The binder covered a small patch on arsenate reductase from Carnobacteriaceae: the end of a helix, the loop after it, the start of a strand and the neighboring amino terminus. It was a nanobody of 126 residues, and all three of its binding loops (CDR1, CDR2 and CDR3) reached this surface.

Target sequence: MLVYYGHPTCTTCKRAEKWLDVNNIAYDWKNIKEETPSKELLTQLLENETVTKRRLFNTSGNLYKELGLKDKLDDLTTEEAVAYLINDGMLIRRPFVTNGKEVTVGFKEDQFSEIWG

Starting binder: QVQLQESGGGLVQAGGSLRLSCAASERISSNNYMGWFRQGPGKEREFAAAIRKHDGTTYYADSVKGRFTISRDNDKNTVYLQMNSLKPDDTAVYYCAALPPSRGGLVNDPNSYGYWGQGTQVTVSS

All structures and effects on binding described here were computed, and none was tested by experiment. A script chose the replacements, and each variant was compared with the reference, the best design up to that point. Residues belong to the binder unless marked as the target's.

At the start, R52 formed a salt bridge with target D21, to which Y59 also made a hydrogen bond. G105 and V107 paired backbone to backbone with target A26 and N24, respectively.

## Variant 1

The sequence containing H54M, S102L and G104Y was predicted to bind more loosely. H54 had rested against target W29, while S102 and G104 only grazed target M1. The variant could not be placed reliably, so a lost ring contact and crowding in CDR3 both remained possible causes. The starting design stayed the reference.

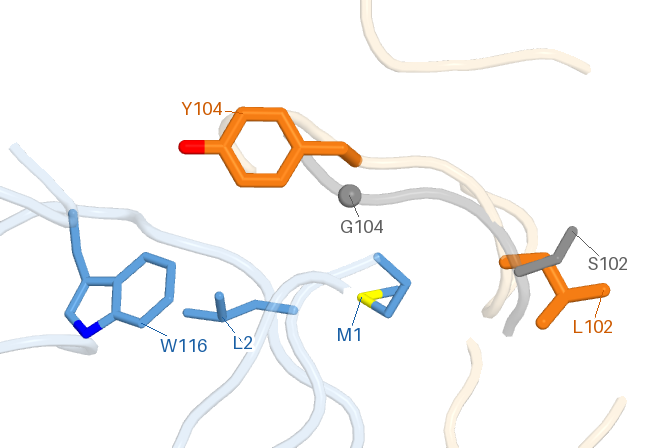
G104Y and S102L near target M1, L2 and W116, with old side chains gray, new ones orange and target residues blue. Each close-up shows one of several predicted models, with close polar atoms joined by dashes; a bond that most other predictions lack is treated as absent in the text.

## Variant 2

In a word, the prediction for N32P, P101Y and R103Y was better. Position 101 went from brushing target D28 to lying against it, the backbone at 103 gained a hydrogen bond to that of target M1, and P32 came just within reach of the same methionine. The interface appeared to have widened, though no single replacement could be credited. All three were carried forward.

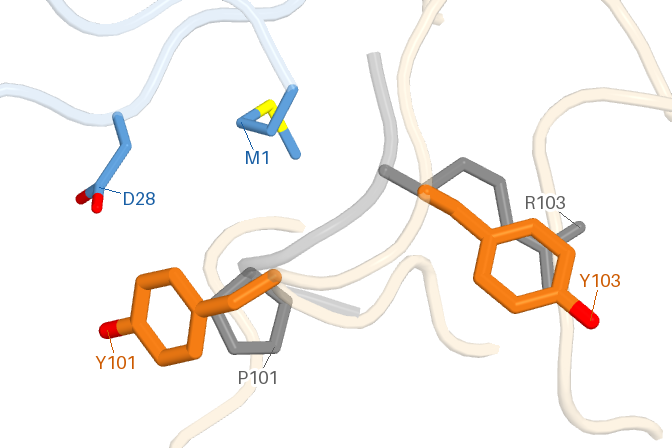
P101Y and R103Y beside target M1 and D28.

## Variant 3

Introducing K53S and Y103F raised the predicted affinity. Neither lysine nor serine at 53 held a steady contact, and F103 kept the bond to target M1, which used the backbone and needed no hydroxyl. P32 now settled against that methionine, but the contacts did not reveal which replacement helped. This variant became the reference.

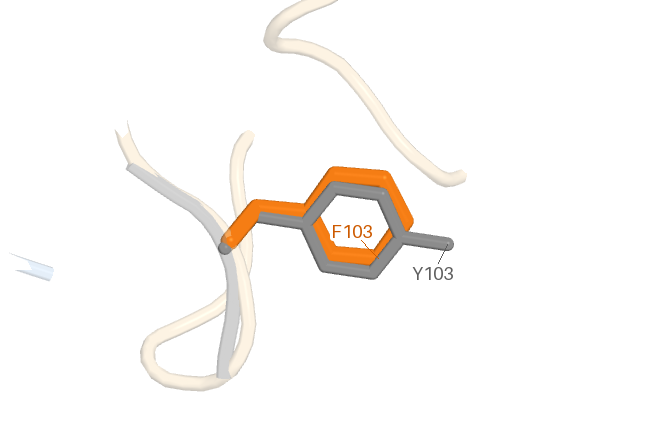
Y103F, with no target residue near enough to be drawn.

## Variant 4

The sequence containing R52M, Y59K and G104Y was predicted to bind far more loosely. R52 and Y59 had both bonded to target D21, and R52 also to target Y27. No dependable complex emerged, but methionine could not have preserved the salt bridge, a plausible part of the loss. The reference stood.

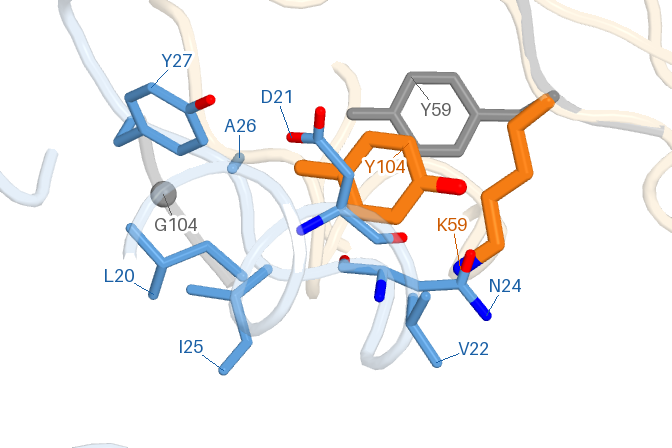
Y59K and G104Y laid onto the reference pose, near target D21, N24 and Y27.

## Variant 5

The computed verdict on G105D and L106Y was much worse, and neither was kept. D105 retained the backbone bond to target A26 and added a hydrogen bond to the backbone of target M1. Y106 lay against target I25 as leucine had, and L99 gained contact with target M1. These contacts did not explain the decline, although partly burying a carboxylate or fitting larger side chains might have been costly.

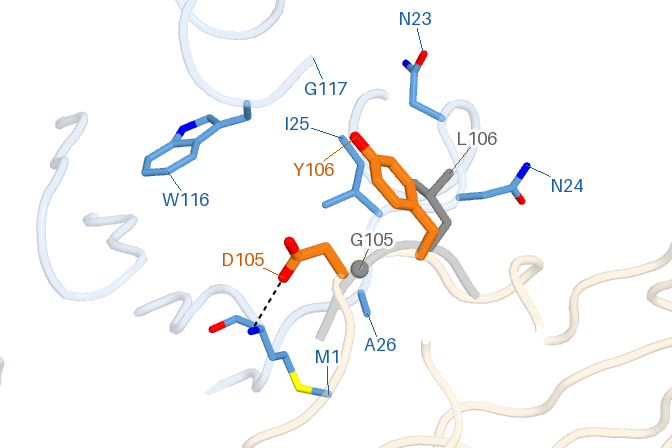
G105D and L106Y near target M1, I25 and A26.

## Variant 6

Introducing P32N and P100D lowered the modeled affinity. P32 had leaned on target M1 and P100 had grazed it, whereas neither new residue held a steady contact. F103 also lost its backbone bond to target M1. New contacts, from N31 to the backbone of target W29 and from Y101 to target M1, apparently did not compensate. Both prolines stayed.

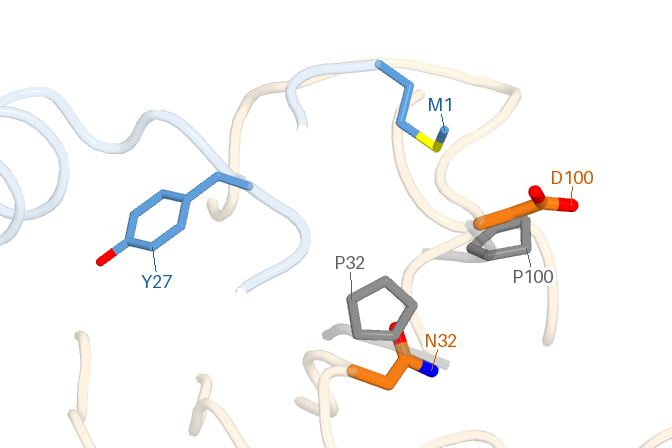
P32N and P100D near target M1 and Y27.

## Variant 7

With H54S, Y59H and L106H, the binder was expected to hold the target far more loosely. The small S54 scarcely reached target W29. H59 still touched target D21, but its hydrogen bond went to target N24 instead. H106 met target N24 and I25, placing a polar ring where leucine had offered hydrocarbon. Any of these shifts could have contributed, and none was adopted.

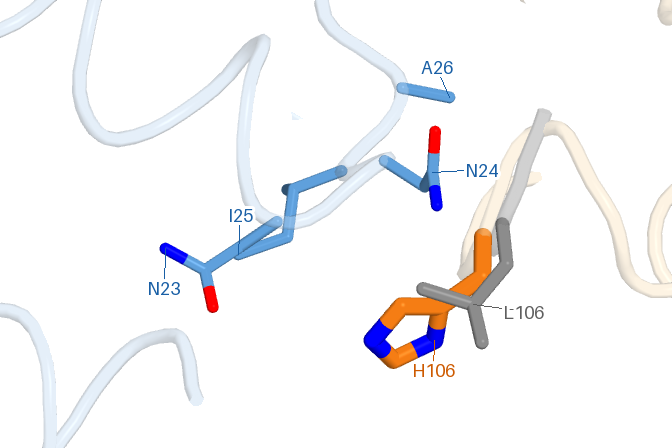
L106H beside target N23, N24, I25 and A26.

## Variant 8

For P32S and Y101P, the prediction in a word was worse. S32 exchanged contact with target M1 for a hydrogen bond to target D28, against which position 101 still rested. The backbone bond from F103 to target M1 again vanished when P32 was replaced, suggesting that this proline helped to position the target's terminus. The reference was unchanged.

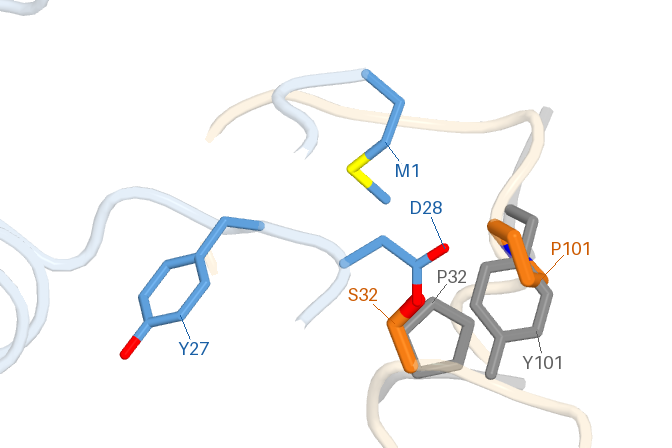
P32S and Y101P near target M1, Y27 and D28.

## Variant 9

Introducing R52F, H54L and F103W sharply lowered the predicted affinity, and the variant was set aside. Its position on the target was uncertain. Phenylalanine lacked the charge that had paired R52 with target D21, though disturbed contacts of H54 with target W29 and of F103 with target M1 could also have mattered.

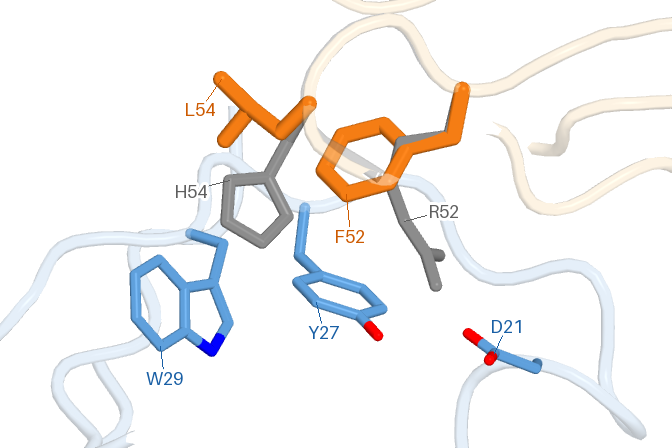
R52F and H54L laid onto the reference pose, beside target D21, Y27 and W29.

## Variant 10

The sequence containing P32S and F103Y was predicted to bind much more loosely. Both original residues had engaged target M1, and the variant yielded no trustworthy arrangement. Tyrosine at 103 had been compatible with the interface in variant 2, so suspicion fell more on the loss of proline, alone or in combination. Neither replacement was retained.

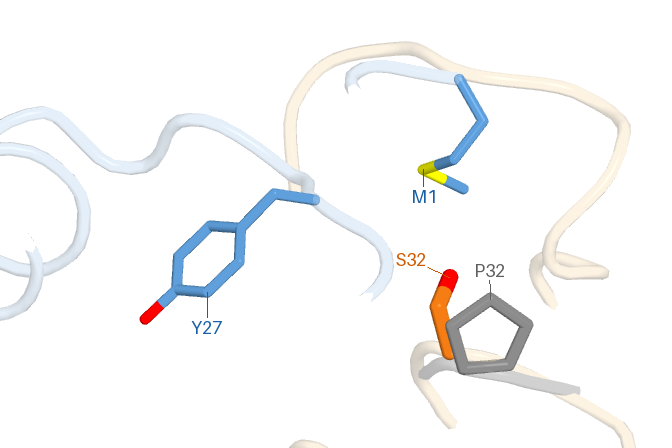
P32S laid onto the reference pose, near target M1 and Y27.

## Variant 11

Taken together, Y33P, R52G and V107L were computed to be far worse. Y33 had covered target A26 and bonded to the backbone of target Y27, while V107 had sat against target N24 and A26. The new complex was too uncertain to interpret, but removing both the tyrosine ring and the arginine's salt bridge probably stripped the center of the interface. The reference remained.

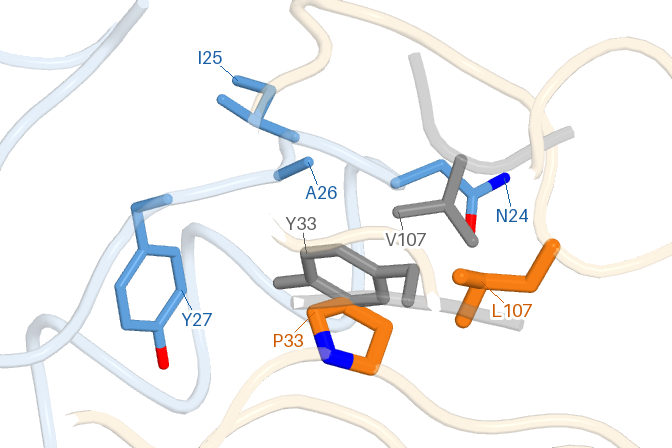
V107L and Y33P near target N24, I25, A26 and Y27.

## Variant 12

Introducing D55R and N108D greatly reduced the expected affinity. D55 had been near the like-charged target E17 in the starting design, but had no steady contact in the reference, so there may have been little repulsion to relieve. N108D put a charge at a position that had touched target N24. Without a credible binding geometry the cause stayed unresolved, and both were dropped.

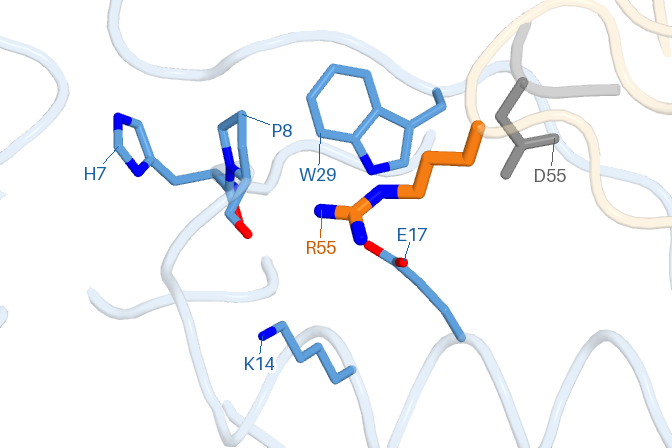
D55R near target K14, E17 and W29.

## Variant 13

The sequence containing Y101P and F103R was predicted to bind more tightly. Both replacements restored starting residues. P101 only brushed target M1 and D28, but P32 now rested on both, and L99 also met target M1. R103 kept the backbone bond to that methionine, showing that the bond needed no aromatic side chain. The smaller residue at 101 may have let P32 approach more closely. This variant became the reference.

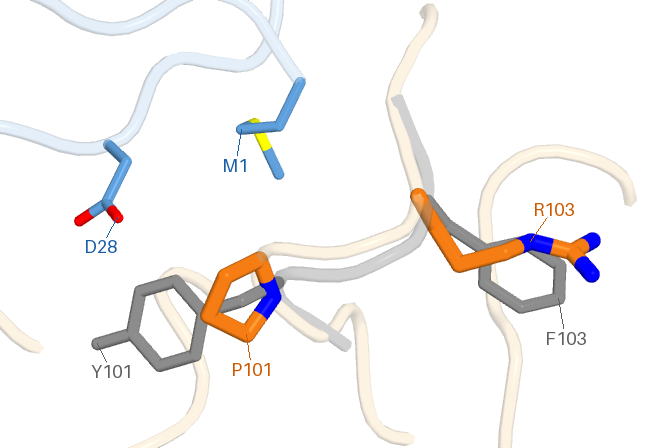
Y101P and F103R beside target M1 and D28.

## Variant 14

In brief, the prediction for Y33M and R52A was far worse. Both original side chains had made hydrogen bonds to target Y27, and R52 had paired with target D21. The variant found no reliable placement, consistent with nonpolar side chains being unable to supply these bonds. The reference held.

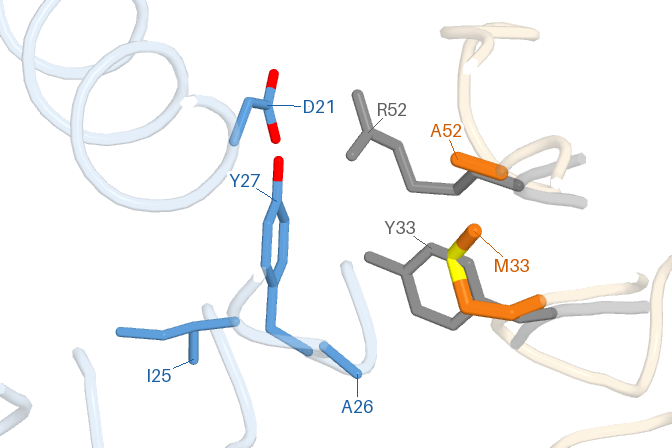
Y33M and R52A near target D21, I25, A26 and Y27.

## Variant 15

Introducing Y33W and Y59Q cut the modeled affinity steeply, and neither was kept. Although R52 remained, the complex could not be modeled with confidence. Tryptophan lacked the hydroxyl that probably linked Y33 to the backbone of target Y27, and the flexible glutamine may not have reached target D21 as Y59 had.

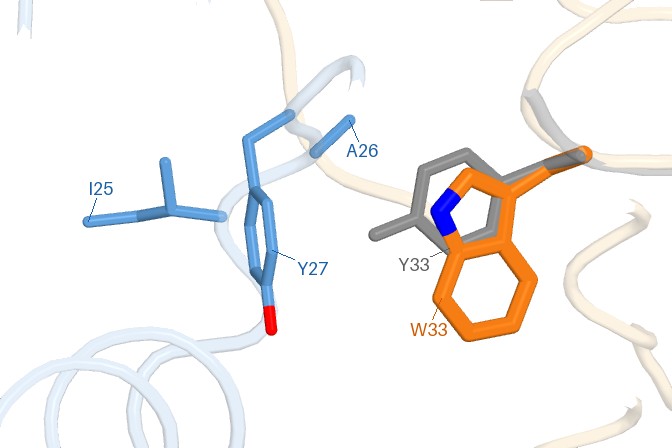
Y33W laid onto the reference pose, beside target I25, A26 and Y27.

## Variant 16

With P32S and L106R, binding was predicted to be far looser. S32 bonded to target D28 and R106 to the backbone of target N23, but their nonpolar contacts with target M1 and I25 were gone, as was the backbone bond from R103 to target M1. New hydrogen bonds, which compete with water, seemed a poor exchange. The reference was retained.

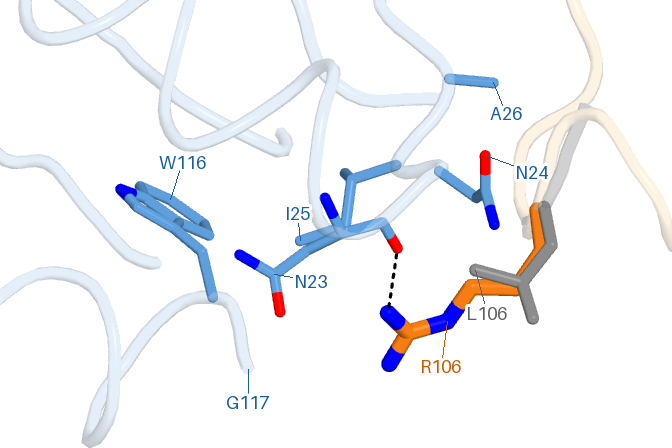
L106R near target N23, N24 and I25.

## Variant 17

The computed outcome for G105N and V107L was much worse, leaving the reference in place. These positions had supplied the backbone bonds to target A26 and N24. No convincing complex was obtained, but larger side chains may have hindered the close approach that such pairing requires.

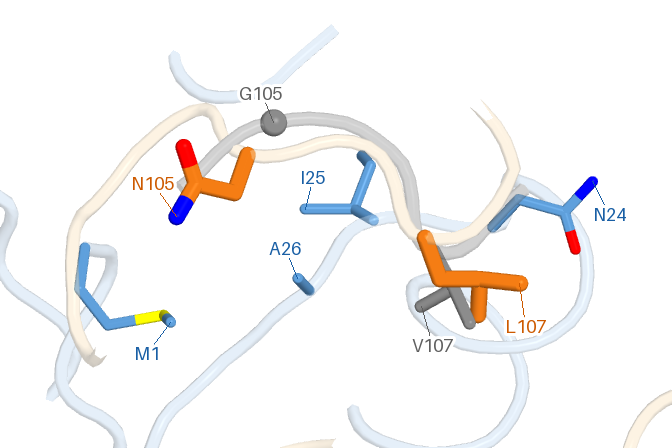
G105N and V107L laid onto the reference pose, near target M1, N24, I25 and A26.

## What the predictions favored

Variant 13 was the best design overall and was predicted to bind far better than the start, from which it differed only by N32P and K53S.

Final binder: QVQLQESGGGLVQAGGSLRLSCAASERISSNPYMGWFRQGPGKEREFAAAIRSHDGTTYYADSVKGRFTISRDNDKNTVYLQMNSLKPDDTAVYYCAALPPSRGGLVNDPNSYGYWGQGTQVTVSS

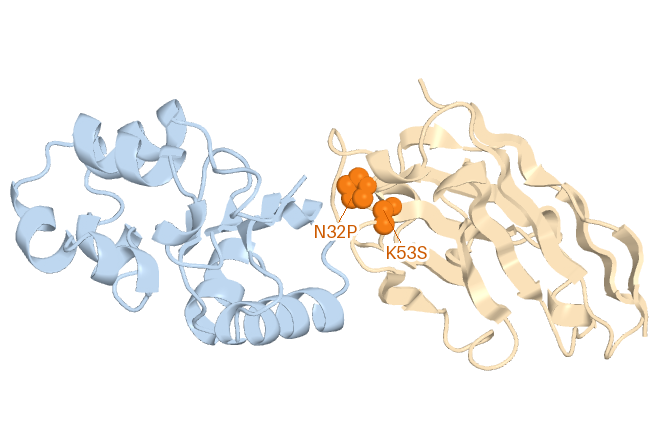
The final complex, with the target pale blue, the binder pale orange and the side chains that differ from the start as orange spheres.

Because replacements always came in groups, the preferences at single positions were inferences. The predictions favored a positive arginine at 52 and a hydrogen-bonding tyrosine at 59 facing target D21, a tyrosine at 33 spanning target A26 and Y27, and a histidine ring at 54 against target W29. Along the target's loop they favored glycine at 105 and compact valine at 107 for backbone pairing, with nonpolar leucine at 106 on target I25 and neutral asparagine at 108 on target N24.

At the edge of the patch, the preferred combination was proline at 32 against target M1 and D28, with serine at 53, whose role the contacts left unexplained. Position 103 bonded through its backbone and accepted arginine, tyrosine or phenylalanine. The predictions argued against replacing R52, either interface tyrosine or P32, against enlarging positions 104 to 107, and against giving up nonpolar contact for an extra hydrogen bond.